Designing a minibinder against insect muscle fatty acid-binding protein

A site that mixes greasy and charged side chains poses a chemical problem: a binder must cover the nonpolar surface without stripping water from charges it cannot pair. The target here, muscle fatty acid-binding protein from Neoptera, presents such a mixture across its helices, strands and loops. Every structure and binding effect described below is computed, not measured.

Target sequence: MVALKDVYGIKYKLDKSENFDEFMKAIGVGMIARKMGNTVSPVVELTEDGGTYTLKSSSTFKDTELVFKLGEEFEEETPDGRKVKSLITLDGDNKLIHVQKGDKESKIVREFTPDEVKMTLTVDDIVCTRIYKKVE

Starting minibinder, 68 residues: MSLREEVMKVLEELSPIFDEVEKRGEVKVNKVLSPEIREKMMKKIDENKGANEEEIIEAMAEILKKNQ

Computed backbone of the complex, before any changes:
């Protein structure tokens, strides 16, 4: 049985990506930013302290950090600067379900194991799959 | 507007977002293009004054890939 606590601090680097350009286009990301995003292989890491989670993503393009508590709605910004309501919940022991509600609803499912993170992004009828593999 | 000017405008638009959320609506964006990467991109643009938009964009992408 794999639980989120088994993966805290593990770094995973993007290994495989399918349909990411289409996903980014559907959520309004411009052409240059999409090219940059399609080029980089980010490293991601999940940590937790006192019930607060931090999900980091780093690359030569940009570094991002998502700080959240499970089941507590928070605000995120869309690519065009509008704020949306987001909720992250735990499904089973190791799957984070991230729903973003704005003009369009998008969903990011992150399934963690010690060796891999499987990330499934959906918006409209587009399904994007990104597989990250443990680096260290 | 020339291709160089269009690319410069995009780089300028990316610069102000170091502390802002971009793209997928992630909560925080701590860094967009380090100063070193931006300098390399600007140098490449200057060296390729005759390049079309696609060529410049590909050169920018290559810089990102090589510096990972």
């Amino acid at each position: 049985m794999v639980a989120l606590k088994d993966v805290y601090g593990i770094k995973y680097k993007l290994d495989k990506s399918e349909n990411f350009d289409e996903f980014m286009k559907a959520i309004g990301v411009g052409m240059i930013a999409r090219k940059m995003g399609n080029t980089v292989s980010p490293v991601v890491e999940l940590t937790e302290d006192g019930g607060t989670y931090t999900l980091k993503s780093s690359s030569t393009f940009k570094d991002t950090e998502l700080v959240f508590k499970l089941g507590e709605e928070f605000e995120e910004e869309t690519p065009d600067g509008r704020k949306v309501k987001s909720l992250i919940t735990l499904d089973g022991d190791n799957k984070l379900i991230h729903v973003q509600k704005g003009d369009k609803e998008s969903k990011i499912v992150r399934e963690f194991t010690p060796d891999e993170v499987k990330m499934t992004l959906t918006v409209d009828d587009i399904v994007c799959t990104r597989i990250y593999k443990k680096v260290e | 507007m020339s291709l160089r000017e269009e690319v410069m405008k995009v780089l300028e638009e990316l610069s102000p977002i170091f502390d802002e959320v971009e793209k997928r609506g992630e909560v925080k964006v701590n860094k967009v293009l380090s100063p070193e990467i931006r300098e390399k991109m600007m140098k490449k643009i200057d060296e390729n004054k005759g390049a079309n938009e696609e060529e410049i964009i590909e050169a920018m992408a290559e810089i990102l890939k090589k510096n990972q």

Each variant makes one or more replacements in the template, the best binder so far. The first template is the starting design, which cannot be placed reliably on the target.

The first variant is E22→F, at a binder loop position with no defined contacts. Modelled with the target, it is seemingly no different as a binder, and the template stays. The placement remains uncertain, so exchanging this charge for a ring is apparently not enough.

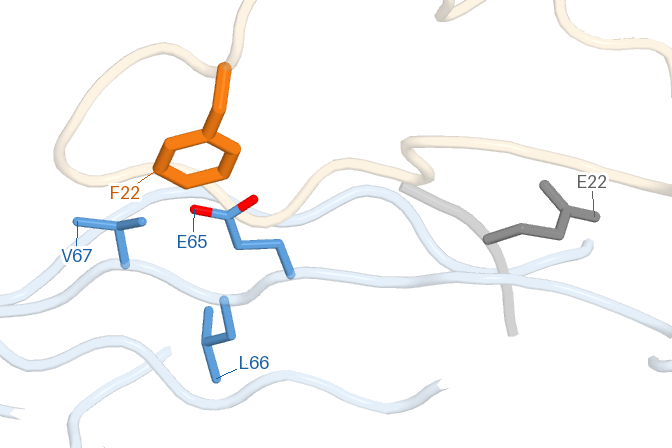
E22→F with the binders superposed, the old side chain gray, the new one orange, and target E65, L66 and V67 blue. Dashes in these pictures mark polar contacts in a single prediction; only those that persist from model to model count as bonds in the text.

M41→I + K65→N alters the binder's second and third helices, where neither old residue has an assignable partner. The variant is predicted to be affinity-lowering and is dropped. With no reliable placement, contacts cannot explain why.

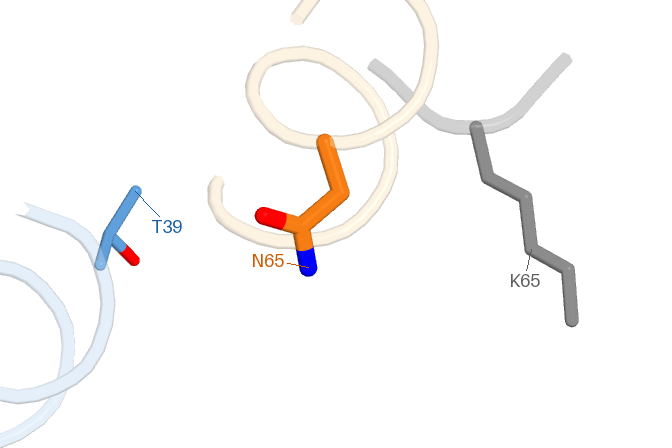
K65→N in overlay, with target T39.

L14→Y replaces a binder loop leucine whose contacts are likewise undefined. Predicted binding is about flat against the template, which is retained. The tyrosine leaves the binder's position unresolved.

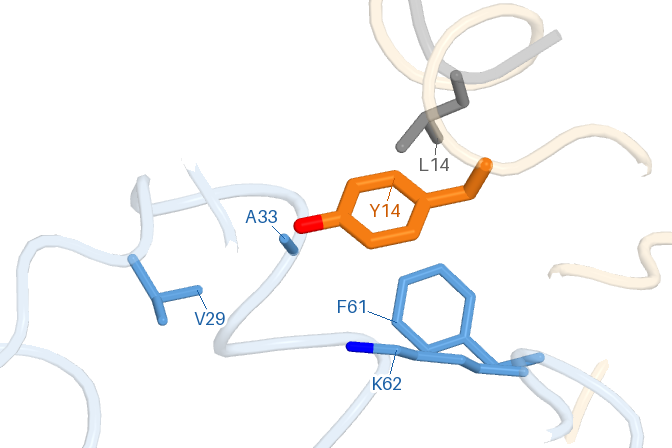
L14→Y with target V29, A33, F61 and K62.

E20→G + E26→S removes two binder loop glutamates, neither with a known partner. The modelled variant is seemingly a stronger binder and becomes the template. Binder S26 now rests against target F74, while G20 makes no lasting contact. Less negative charge and glycine's flexibility may let the loop settle near the target's acidic strands, though the two replacements cannot be separated.

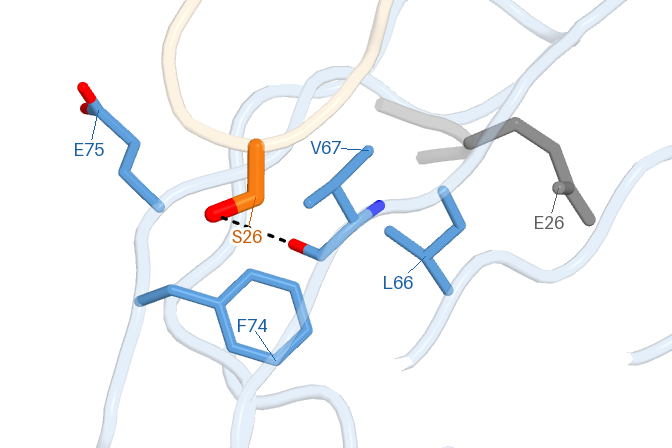
E26→S in overlay, with target L66, V67, F74 and E75.

E6→R + E22→F changes glutamates in the binder's first helix and the following loop, neither consistently touching the target. The pair is predicted to be affinity-enhancing and is carried forward. Binder F22 lies against target E76 and E77, while R6 only grazes target I32. The binder repositions, bringing its V10 to target A33 and its N30 to target D63, and taking its M60 off target M36. E22→F alone made little difference earlier, so any benefit probably depends on the surrounding sequence.

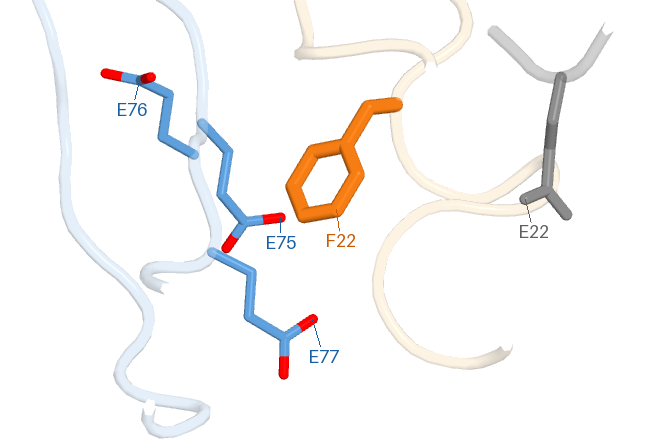
E22→F in overlay, with target E75, E76 and E77.

K31→L replaces a lysine in the binder's strand that lies against target D63 and shares a backbone hydrogen bond with it. Predicted binding is sharply down against the template, so lysine stays. The variant can no longer be placed reliably. Leucine could make the same backbone bond, which suggests that the side chain matters, perhaps through attraction to the aspartate.

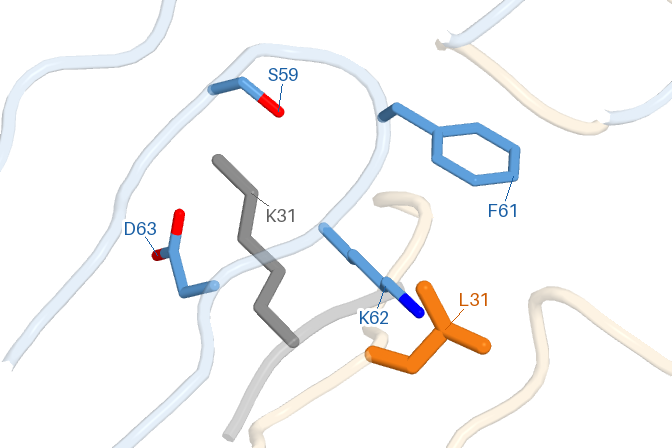
K31→L in overlay, with target S59, F61, K62 and D63.

L14→Y + L33→I changes two binder loop leucines. L14 brushes target K62, while L33 leans on target F61 and bonds to its backbone. In the model this variant is seemingly a stronger binder, and both replacements are kept. Binder Y14 contacts target A33, F61 and P79, with a backbone hydrogen bond to target K62. Binder I33 keeps only the backbone bond. The broad ring plausibly covers a nonpolar patch now that the binder has a settled position, but I33 may also contribute.

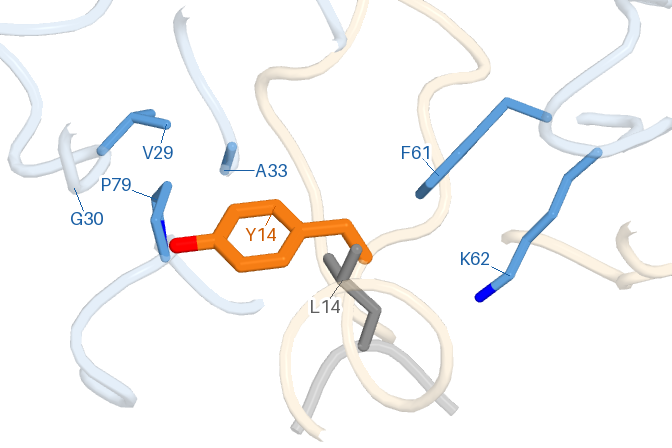
L14→Y with target V29, G30, A33, F61, K62 and P79.

F18→Y + K31→I replaces a binder loop phenylalanine touching target L55 and R110, and the lysine paired with target D63. The variant is predicted to be affinity-lowering and is set aside. Binder Y18 finds no stable partner, and I31 meets target K62 and T64. The strand slips: binder V32 bonds to target D63, while binder K28 and N30 lose their backbone bonds. Either the cost of burying a hydroxyl or the loss of lysine could be responsible.

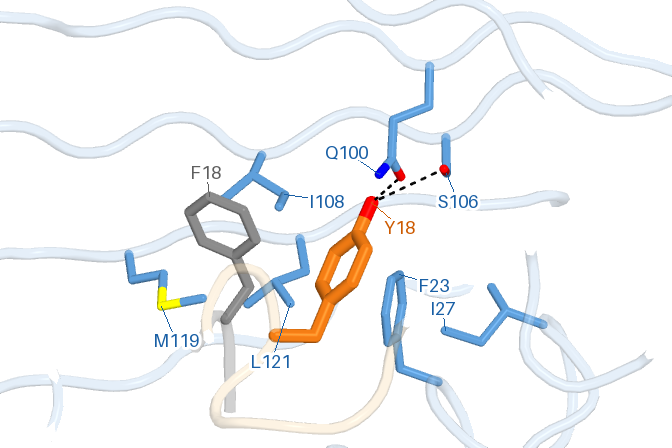
F18→Y with target F23, I27, Q100, I108, M119 and L121.

V32→P changes a binder loop valine that skims target F61 and K62. Predicted binding is up against the template, and proline is adopted. It makes the same light contacts, so these do not explain the gain. Proline restricts backbone rotation and may hold the end of the strand in a suitable shape.

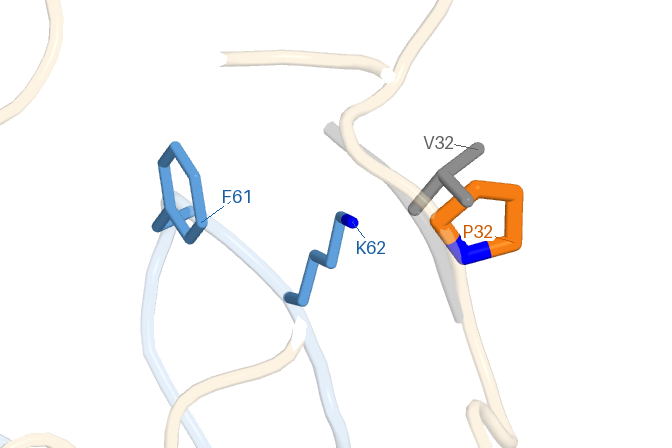
V32→P with target F61 and K62.

V27→Y + E58→D + M60→L involves a binder loop valine against target T64 and two third-helix residues: E58, salt-bridged to target K35, and M60, with no regular partner. The modelled variant is seemingly a stronger binder and becomes the template. Binder Y27 lightly meets target T64 and E65, D58 keeps the salt bridge, and L60 grazes target M36. Elsewhere, binder P16 engages target S57 and K62, and binder E54 reaches target K35. The benefit may be indirect and cannot be assigned to one replacement.

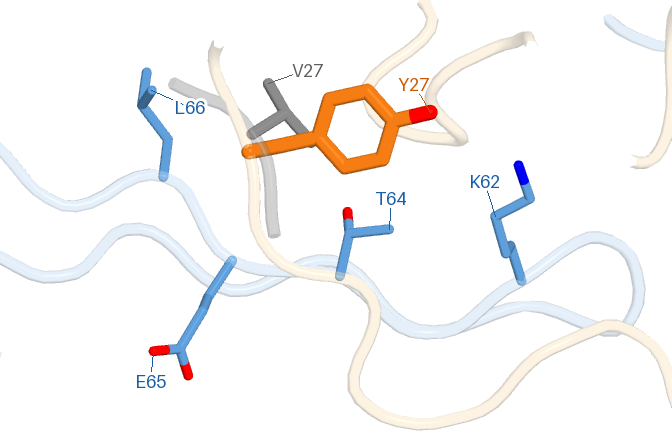
V27→Y with target K62, T64, E65 and L66.

V10→K + F18→I replaces a first-helix valine nestled among target I32, A33 and F61, and the loop phenylalanine, which by now contacts target F20, G37, V40 and F61. The variant is predicted to be strongly affinity-lowering and is discarded. Binder K10 retains only target I32, I18 has no persistent contact, and Y14 leaves target P79. Putting a charge in a greasy patch and removing a large ring are both likely costs, in unknown proportions.

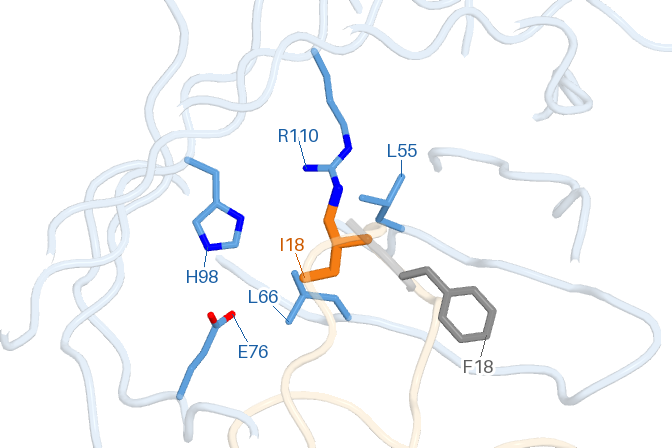
F18→I in overlay, with target L55, L66, E76, H98 and R110.

F22→E restores the original glutamate where the binder's ring lies against target E76 and Q100. Predicted binding is down against the template, so phenylalanine stays. The glutamate finds no partner and the binder moves, its L11 and E12 losing backbone hydrogen bonds to target K62 as its S26 meets target F68, K69 and E72. This single replacement shows that F22 matters in this template, probably because the ring supplies contact surface where a carboxylate would be repelled by target E76.

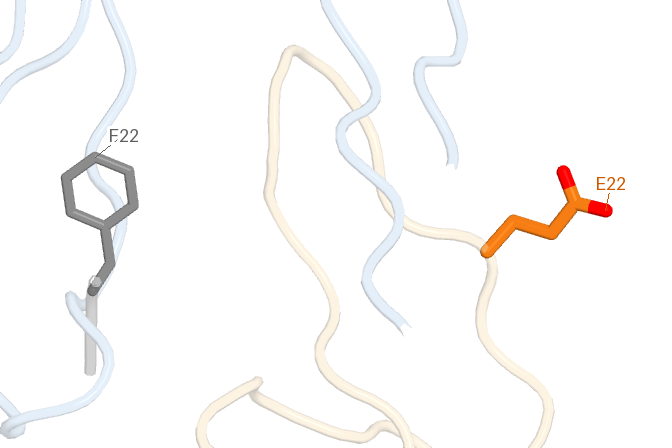
F22→E in overlay, with no target residue near enough to draw.

V7→I + K23→R + E54→K spans three parts of the binder. First-helix V7 touches target I32, loop K23 hydrogen-bonds to the backbones of target E77 and P79, and third-helix E54 forms a salt bridge with target K35. Modelled in complex, the variant is seemingly a weaker binder and is not kept. Binder I7 adds target M36, but R23 loses target E77 while holding P79, and K54 disengages. The salt bridge from binder D19 to target R130 also disappears. Reversing a charge beside target K35 is a plausible cause, though it is not isolated.

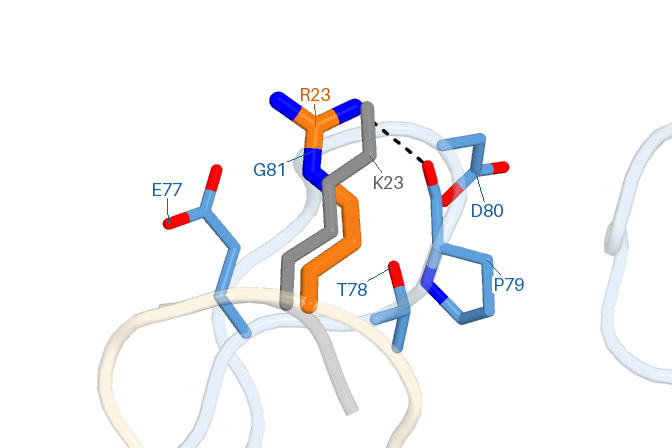
K23→R with target E77, T78, P79, D80 and G81.

D19→I + A61→L replaces the binder loop aspartate, which sits against target M119 and L121 and bonds with target R130 and Y132, and a third-helix alanine touching target T39. The variant is predicted to be affinity-lowering, and the template stands. Binder I19 only brushes target V44, S57, R110 and M119, while L61 adds target K35 and M36. The extra nonpolar contact probably cannot repay the lost salt bridge and hydrogen bond, and the leucine may carry its own cost.

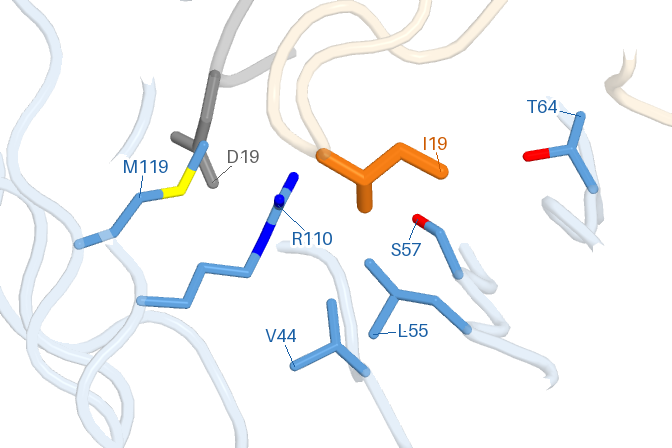
D19→I in overlay, with target V44, L55, S57, T64, R110 and M119.

F22→P + A61→L changes the binder ring beside target E76 and Q100 and the alanine beside target T39. Predicted binding is down against the template, and neither replacement is adopted. Binder P22 keeps only target Q100, L61 again spreads onto target K35 and M36, and D19 loses its bonds to target R130 and Y132. Proline may distort the loop, or the bulkier leucine may displace the binder.

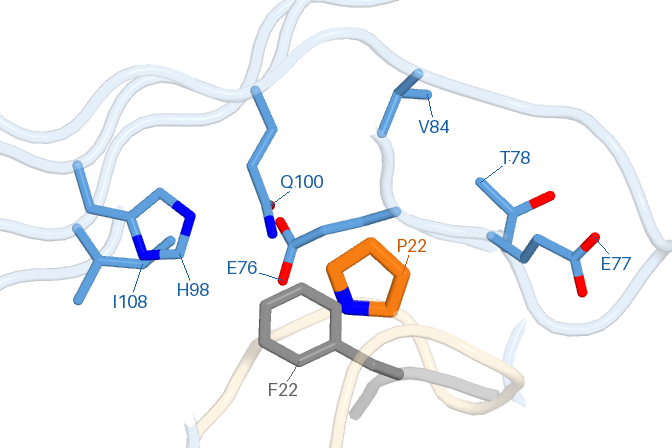
F22→P with target E76, E77, T78, V84, H98, Q100 and I108.

P16→K + F22→E replaces the same ring and a binder loop proline that fits against target F61, K62 and T64, its backbone bonded to target S57. The modelled variant is seemingly a weaker binder and is dropped. Neither new residue holds a contact, and the binder moves much as it does with F22→E alone. The glutamate could therefore account for the result, leaving the lysine's effect uncertain.

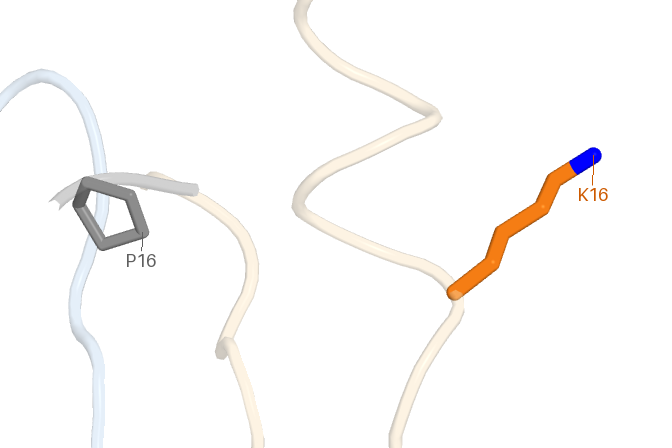
P16→K in overlay, with no target residue near enough to draw.

The best design overall is the template established by V27→Y + E58→D + M60→L, which also carries E6→R, L14→Y, E20→G, E22→F, E26→S, V32→P and L33→I. It is predicted to bind far better than the start, with a confidently modelled interface.

Final sequence: MSLRERVMKVLEEYSPIFDGVFKRGSYKVNKPISPEIREKMMKKIDENKGANEEEIIDALAEILKKNQ

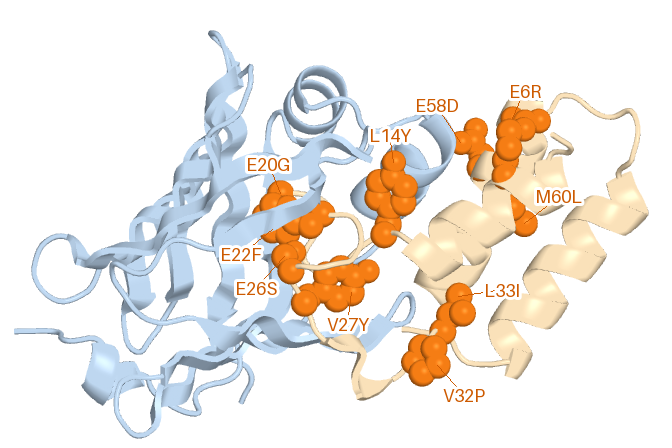
The whole final complex, with the target pale blue, the binder pale orange, and side chains that differ from the start as orange spheres.

The predictions favor a binder loop that combines aromatic rings with a well-paired charge. Binder Y14 covers target A33, F61 and P79, binder F18 meets target F20, V40 and F61, and binder F22 lies against target E76 and Q100. Among them, binder D19 offers a carboxylate to target R130 and Y132. Of these four, only F22 has its benefit isolated by a single replacement.

Around that loop, the models favor a binder strand hydrogen-bonded to target D63 and E65, with lysine at binder position 31 and proline at 32. On the binder's helices, combined replacements point to a small nonpolar residue at 10 and acidic residues at 54 and 58 facing target K35. The binder changes to avoid on these predictions are leucine at 31 and glutamate at 22 and, less certainly, a positive charge at 10 or 54, leucine at 61, and the loss of F18 or D19.